# Designing a nanobody against BPP1723 from Bordetella parapertussis

How does a binder cover oily side chains when charged groups and exposed backbone lie right beside them? That is the problem posed by this site on the UPF0225 protein BPP1723 from Bordetella parapertussis. Its strands, loops and a piece of helix mix aromatic and aliphatic residues with arginines and acids. Burying the nonpolar surface is generally favorable, but any polar group that loses its water needs a new partner.

The target sequence is: MKKPPSSPAACPCGKPRAYPDCCGRWHAGALFLQAPDAESLMRSRYSAFVLDQLDYLLQTWHPDTRPSELEPNAADVKWLGLQIKASQQQDDTHATVEFVARLRQAGRATRLHELSRFVKEEQRWYYVDGDIR

The starting nanobody (VHH) is: QLQLVESGGGLVQAGGSLRLSCTASGSYNAMGWFRQGPGKEREFVAYILNFDGTTYYADSVKGRFTISRDNAKNTLYLQMNSLKSEDTAVYYCAAGNTTRPDKADVWGKGTRVTVSS

Predicted starting complex, target first:
Amino acid sequence: MKKPPSSPAACPCGKPRAYPDCCGRWHAGALFLQAPDAESLMRSRYSAFVLDQLDYLLQTWHPDTRPSELEPNAADVKWLGLQIKASQQQDDTHATVEFVARLRQAGRATRLHELSRFVKEEQRWYYVDGDIR
Amino acid sequence: QLQLVESGGGLVQAGGSLRLSCTASGSYNAMGWFRQGPGKEREFVAYILNFDGTTYYADSVKGRFTISRDNAKNTLYLQMNSLKSEDTAVYYCAAGNTTRPDKADVWGKGTRVTVSS
Repeated sequence: MKKPPSSPAACPCGKPRAYPDCCGRWHAGALFLQAPDAESLMRSRYSAFVLDQLDYLLQTWHPDTRPSELEPNAADVKWLGLQIKASQQQDDTHATVEFVARLRQAGRATRLHELSRFVKEEQRWYYVDGDIR
Repeated sequence: QLQLVESGGGLVQAGGSLRLSCTASGSYNAMGWFRQGPGKEREFVAYILNFDGTTYYADSVKGRFTISRDNAKNTLYLQMNSLKSEDTAVYYCAAGNTTRPDKADVWGKGTRVTVSS
């Protein structure tokens, strides 16, 4: 299992909890890859992007849409936050999460507004794809 | 009329290199490349997300091709190295507002790449 990051500060996902008691639960240990719903998975994937946990990102990406590889954050990337706009579970195995994420790179802030689709397969939630608004 | 214009195709020897360009007239959140070889279906090559530069490559081109984007020029590039005869195809630029380029909103007319053995 992957070790948690060495920085046990507040969770990058924005919840008022320390990382080990928040997204860190899904990043390593007994509950590795077992985020209980699509919103928790989305928050944990955002935190993984912030923390360069690339294996976690790849393993939570649905195999049909998974990239071949990911690169870690460039040295000048600063993640600015995550806002969950809506979360809906359409049935036992399908859900969507609408969010806004922000980062800064090369002196410019950019914003991603996405409606993301998630599926549950073999008792695990996966990110599939999304529409960008 | 056309929102994506490809260029840079041509004839090249196996083992050689080419760089394709695609200039967009609109703003898109994701861009990528597809190709269609003689007698084959169109297949995915590579894509890039504007937000964080995340890239995705088909297994057949990984390590040989590099996708990149110049946001100031609104231009997408595909650097193709170590070209093989099976890379012979018409290469199409695609763009859209989804994390999957196969769901793209706009397609270019294509630029032909011929790799001679």

Every structure and outcome here is computed by a structure prediction model, and no binding has been measured. Residues are numbered sequentially along each chain, not by an antibody scheme.

In the starting model, binder Phe51 lies against a patch of target strands that includes Trp79, Ala101, Leu103 and Leu112. Binder Tyr56, Tyr57 and Lys62 meet the target loop at Pro67, Ser68 and Glu69. Binder residues 97 to 99 hydrogen bond to the backbone of target Gly130 and Ile132, and binder Arg100 forms a salt bridge with target Asp129. Each variant makes its substitutions in the best design so far and is compared with it.

Variant 1. Asp52Thr and Lys103Arg together are predicted to improve binding. Binder Asp52 only grazes target Phe49, Trp79 and Leu103, whereas threonine rests against Phe49. Nearby, binder Thr54 settles onto target Trp61, Pro67 and Leu70, while binder Arg100 leaves target Thr65. Binder position 103 has no lasting contact before or after. Removing a charge beside a nonpolar patch is a plausible explanation, though the two effects cannot be separated. Both substitutions are carried forward.

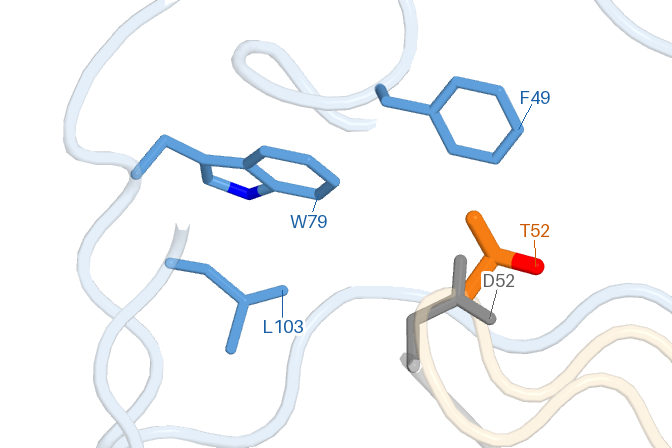
Asp52Thr is shown with the old side chain in gray, the new one in orange, and target Phe49, Trp79 and Leu103 in blue. Here and below, any dashes link polar atoms that lie close in one sampled model; the discussion ignores those that don't recur across predictions.

Variant 2. Thr55Ser leaves predicted affinity about the same. Either residue hydrogen bonds through its backbone to the backbone of target Ser68 and Glu69, which probably makes threonine's methyl group dispensable. Binder Tyr57 gains contact with target Glu69 without evident benefit, and Thr55 stays.

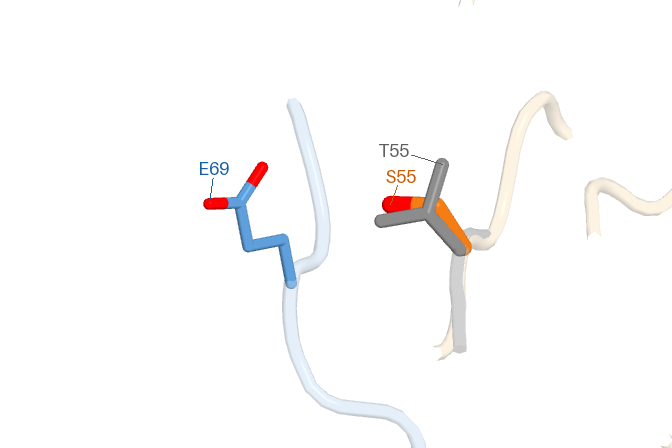
Thr55Ser is shown beside target Glu69.

Variant 3. With Thr98Phe, the modelled interface deteriorates sharply. Binder Thr98 hydrogen bonds to the backbone of target Gly130, and phenylalanine replaces its small hydroxyl-bearing side chain with a bulky ring. Lost bonding or crowding could be responsible, but the model cannot place this variant reliably, so there are no new contacts to inspect.

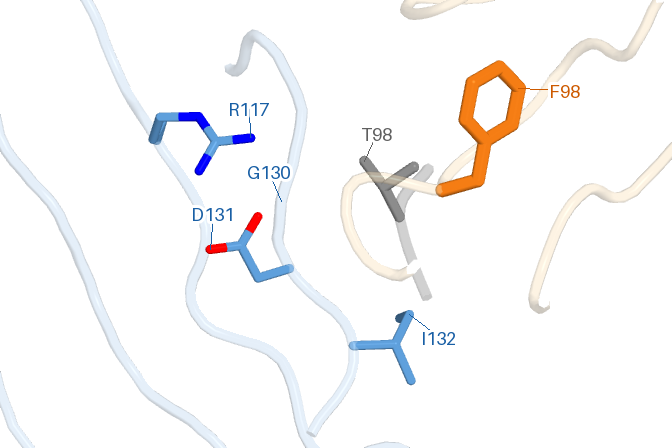
Thr98Phe is shown with target Arg117, Gly130, Asp131 and Ile132.

Variant 4. Asn29Asp with Ala104Val is far inferior by the score. Beforehand, binder Asn29 just brushes target Leu112 and Ile132, and binder Ala104 has no persistent contact. Afterward, the nanobody's placement is uncertain. Such sparse contacts explain neither the drop nor which substitution causes it, and both are discarded.

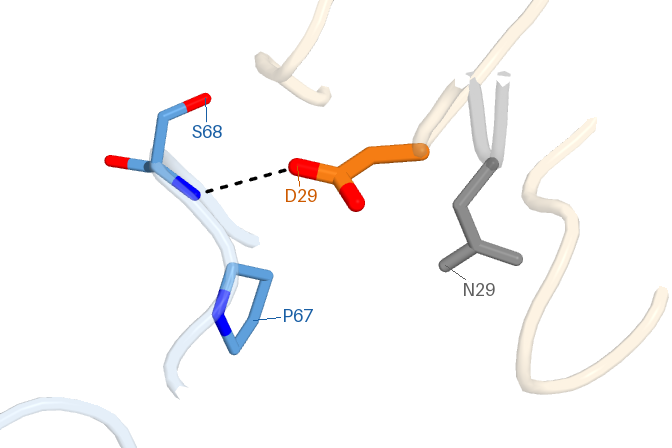
Asn29Asp is shown with target Pro67 and Ser68, with the old binder laid onto the new pose.

Variant 5. Thr54Lys and Thr99Phe make the modelled interaction much weaker. Binder Thr54 had rested on target Trp61, Pro67 and Leu70. Binder Thr99 had hydrogen bonded to target Tyr127 and the Gly130 backbone while touching Ile132. Larger side chains may fit poorly in either place, but the resulting complex is too uncertain to divide the blame. Both threonines stay.

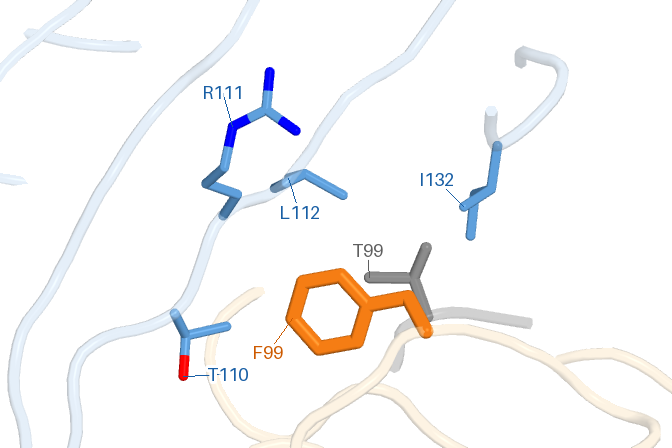
Thr99Phe is shown with target Thr110, Arg111, Leu112 and Ile132, with the old binder superimposed on the new pose.

Variant 6. Tyr56Leu lowers predicted affinity. The tyrosine lies across target Arg66 and Pro67, while leucine reaches only Pro67, and binder Thr54 loses its hold on target Trp61, Pro67 and Leu70. New contacts elsewhere, including a hydrogen bond from binder Asp59 to target Ser68, do not compensate. The broad ring may help seat this whole segment against the target loop, and it is retained.

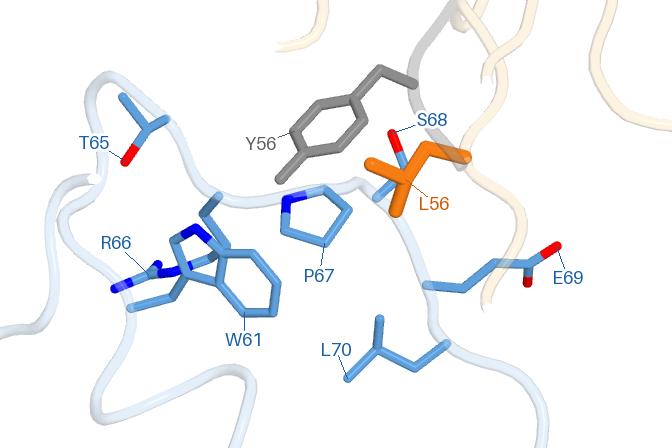
Tyr56Leu is shown with target Trp61 and the stretch from Thr65 to Leu70.

Variant 7. With Asn50Phe, the modelled interface improves. Neither side chain makes a lasting contact with the target, so the contacts do not explain the gain. The ring might support the conformation of neighboring binder Phe51, but that is conjecture. Phe50 joins the best design so far.

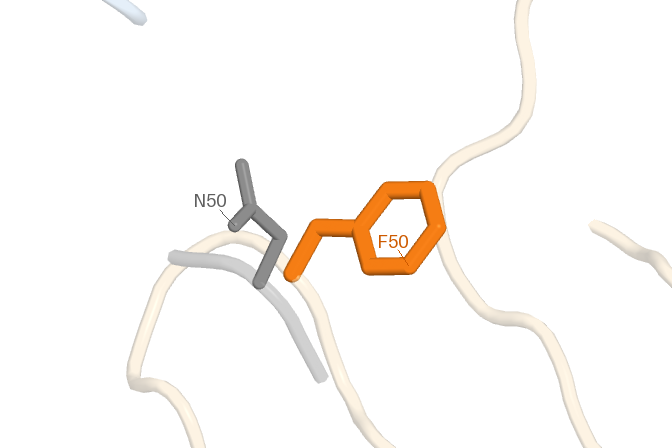
Asn50Phe is shown with no target residue close enough to draw.

Variant 8. Asn29Ser is about level by the score. Serine touches target Ile132 just as asparagine does, suggesting that the amide is not needed there. Binder Thr99 gains packing against target Gly130 but loses its contact with Ile132 and its hydrogen bond to Tyr127. Asn29 remains.

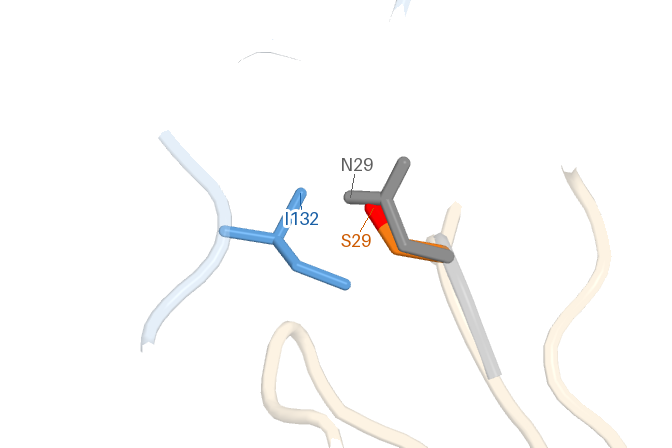
Asn29Ser is shown next to target Ile132.

Variant 9. Thr55Tyr leaves the modelled interaction essentially unchanged. The backbone bonds to target Ser68 and Glu69 persist, and the tyrosine lies against Glu69 and Glu71, hydrogen bonding to the latter. Other bonds appear, including one from binder Gly53 to the target Glu71 backbone. However, binder Tyr56 loses target Arg66, and binder Thr99 loses target Tyr127 and Ile132. Gains and losses may cancel, and the substitution is not kept.

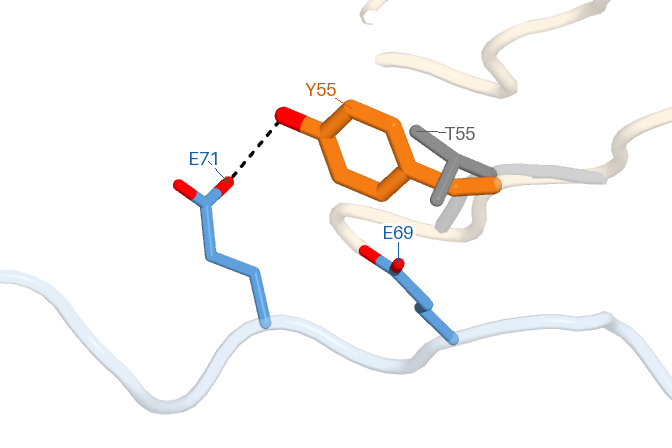
Thr55Tyr is shown with target Glu69 and Glu71.

Variant 10. Thr54Lys combined with Thr55Tyr is predicted to impair binding severely. Lysine keeps threonine's contacts with target Trp61, Pro67 and Leu70 and adds Phe49, putting a charged residue in nonpolar surroundings. Binder residues 55 and 57 lose their backbone hydrogen bonds to the target loop. Since Thr55Tyr alone is tolerated, the lysine is the likely cause, perhaps by prying the backbones apart. Neither substitution is adopted.

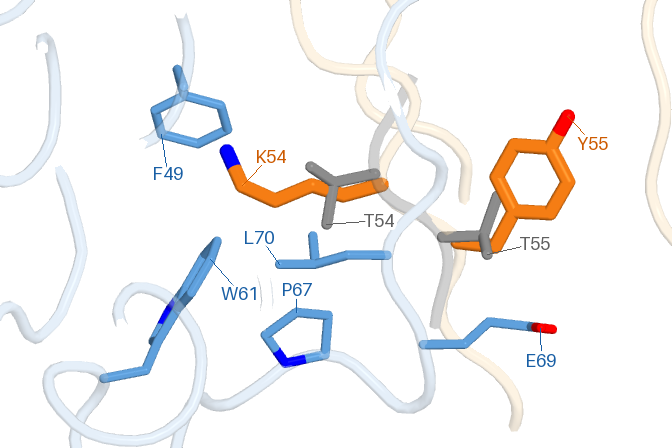
Thr54Lys and Thr55Tyr are shown with target Phe49, Trp61, Pro67, Glu69 and Leu70.

Variant 11. After Asn97Leu, predicted affinity is much lower. Leucine preserves the backbone bond to target Ile132 but loses asparagine's packing against it, and binder Thr98 no longer bonds to target Gly130. New contacts from binder residues 29, 55 and 56 do not make up the difference. Asparagine, which stays, may help shape this binder loop to match the target strand.

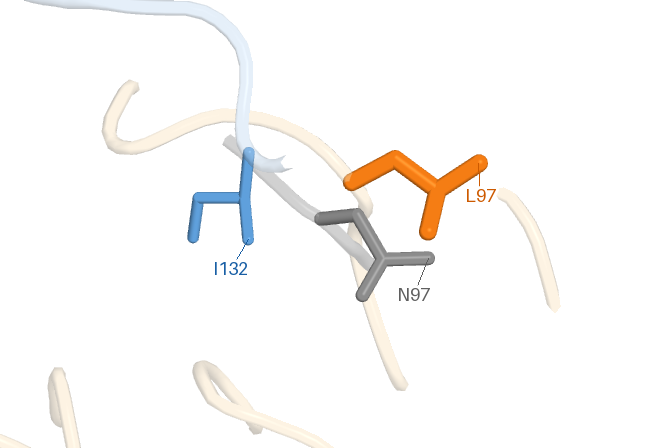
Asn97Leu is shown beside target Ile132.

Variant 12. Tyr28Thr is slightly superior by the score. Neither residue engages the target consistently, so the contacts offer no reason for this small gain. Thr28 is carried forward.

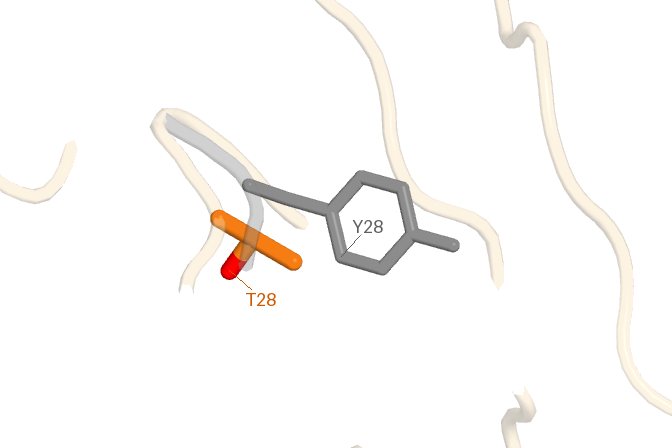
Tyr28Thr is shown with no target residue near enough to include.

Variant 13. With Thr28Tyr and Thr52Asp, both returns to starting residues, the modelled interaction gets weaker. Binder position 28 still has no steady contact. Aspartate only skims target Phe49, where threonine had rested, and binder Thr55 loses its backbone bond to target Glu69. This fits the idea that a carboxylate suits the aromatic patch poorly, though Tyr28 may contribute too. Both threonines are kept.

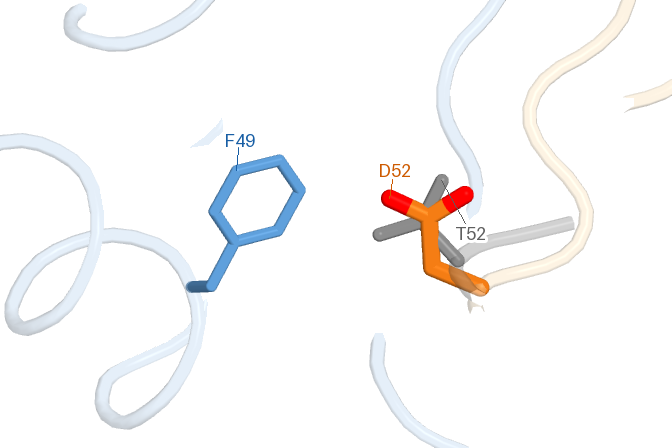
Thr52Asp is shown with target Phe49.

Variant 14. Asn29Asp and Thr52Gly cause the modelled interface to deteriorate greatly. Binder Asp29 keeps target Ile132 and adds Leu112, but glycine has no side chain to offer target Phe49. Binder Phe51 loses target Ala101, Arg102 and Leu103, while binder Phe50 moves onto target Trp79 and Ala101. A flexible glycine could allow this rearrangement, although this pair alone cannot establish that. The variant is set aside.

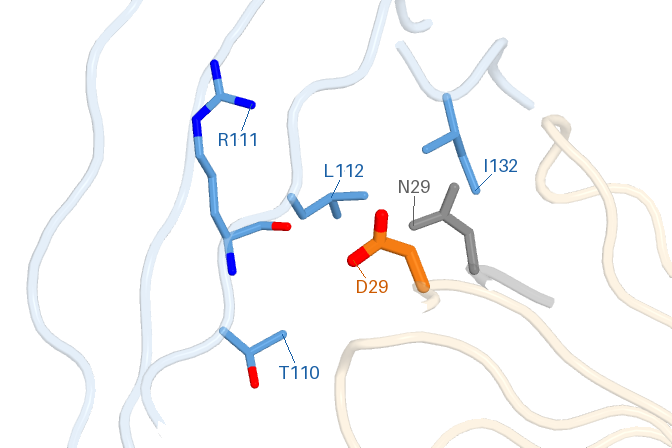
Asn29Asp is shown with target Thr110, Arg111, Leu112 and Ile132.

Variant 15. Asn29Met makes little difference to predicted affinity. The longer, nonpolar side chain still meets target Ile132, apparently with no advantage. Binder Phe51 picks up target Thr110, and binder Arg100 loses its packing against target Asp129. The best design so far is unchanged.

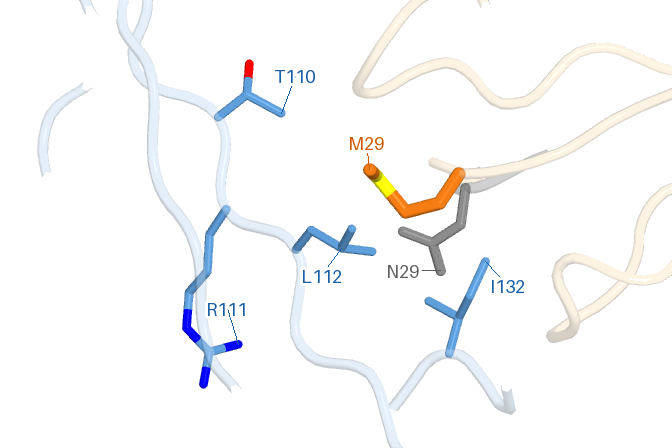
Asn29Met is shown alongside target Thr110, Arg111, Leu112 and Ile132.

Variant 16. Asn29Asp alone is roughly equal by the score. Contact with target Ile132 survives, binder Tyr56 trades target Arg66 for a bond to the Thr65 backbone, and binder Lys73 approaches the similarly charged target Arg108. Asp29 is not adopted, but its tolerance points to Thr52Gly as the main problem in variant 14. It also casts suspicion on Ala104Val in variant 4, more tentatively because that variant comes from an earlier design.

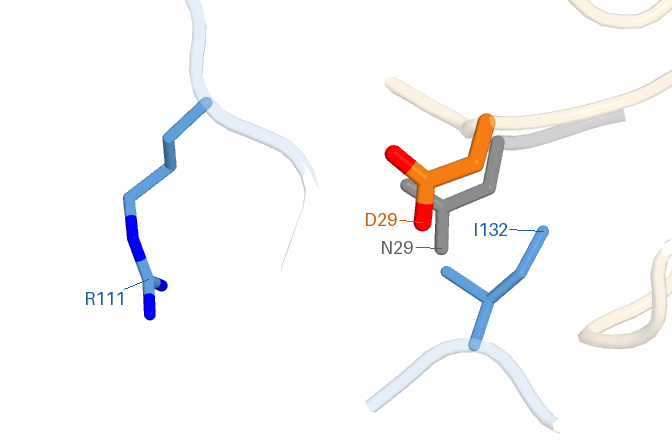
Asn29Asp is shown with target Arg111 and Ile132.

Variant 17. Thr28Tyr paired with Asn29Asp is predicted to impair binding. Binder position 28 again has no stable target contact, position 29 keeps target Ile132, and binder Tyr56 gains a bond to the target Thr65 backbone. None of this explains the loss. Variants 12 and 16 suggest that Tyr28 is responsible, possibly aggravated by its new neighbor, and the pair is dropped.

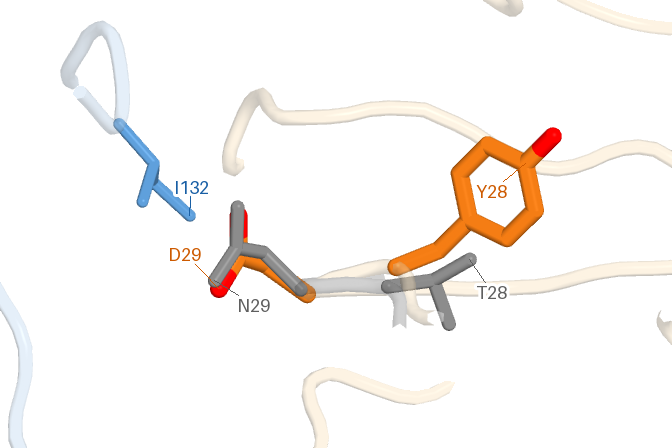
Asn29Asp and Thr28Tyr are shown with target Ile132.

Variant 18. Phe50Leu with Thr52Asp is probably inferior by the score. Binder position 50 makes no regular contact either way, and aspartate again scarcely reaches target Phe49. Among other shifts, binder Phe51 exchanges target Arg102 for Thr110, binder Thr54 loses target Leu70, and binder Arg103 nears the positive charge of target Arg117. Either substitution could contribute, and neither is kept.

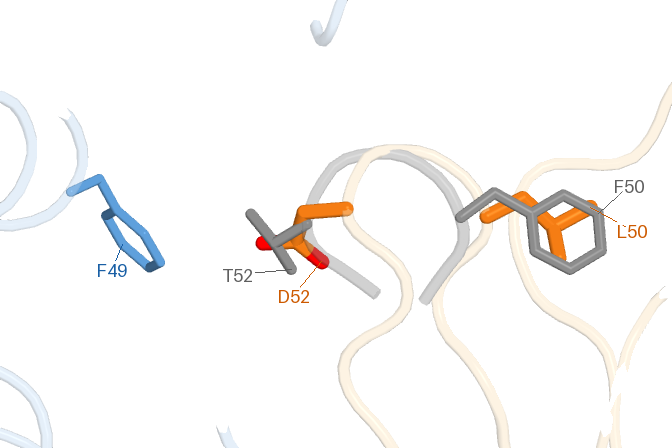
Thr52Asp and Phe50Leu are shown with target Phe49.

Variant 19. With Arg103Tyr, the modelled interaction is about as strong as before. Neither binder residue holds a contact with the target, and binder Tyr56 loses target Arg66 at no clear cost. A positive charge seems unnecessary at binder position 103, although the arginine stays.

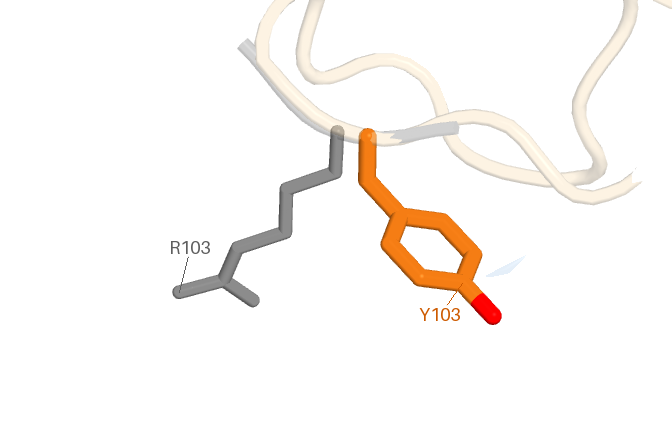
Arg103Tyr is shown with no target residue within drawing distance.

The best design overall is variant 12, which carries Tyr28Thr, Asn50Phe, Asp52Thr and Lys103Arg. It is far superior to the starting nanobody by the score, and its interface is predicted with moderate confidence.

Its sequence is: QLQLVESGGGLVQAGGSLRLSCTASGSTNAMGWFRQGPGKEREFVAYILFFTGTTYYADSVKGRFTISRDNAKNTLYLQMNSLKSEDTAVYYCAAGNTTRPDRADVWGKGTRVTVSS

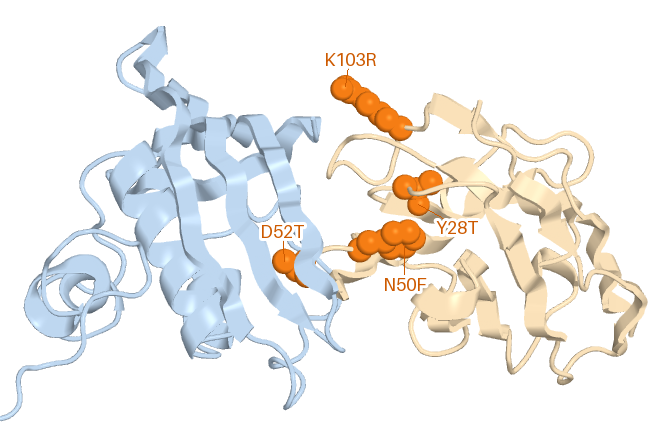
The whole final complex is shown with the target in pale blue, the binder in pale orange, and side chains that differ from the start as orange spheres.

The predictions favor a binder that covers the target's nonpolar patch and pairs with the backbone nearby. Binder Phe51 supplies an aromatic ring against target Trp79, Leu103 and Leu112, though no variant tests it. Small, uncharged threonines are favored at binder position 52, against target Phe49, and at position 54, against target Pro67 and Leu70. Along the target loop, binder position 56 prefers tyrosine to leucine, while position 55 bonds through its backbone and accepts serine or tyrosine.

At the target strand from Asp129 to Ile132, the predictions favor keeping the binder's compact polar run of Asn97, Thr98 and Thr99, next to the untested Arg100 salt bridge. The evidence is most direct for positions 97 and 98. Binder Phe50 and, slightly, Thr28 are favored without steady target contacts, while binder positions 29 and 103 tolerate varied single substitutions.

The changes to avoid, according to these models, are large hydrophobic residues in the binder's 97 to 99 stretch and, judging from paired substitutions, lysine at position 54 and aspartate or glycine at position 52.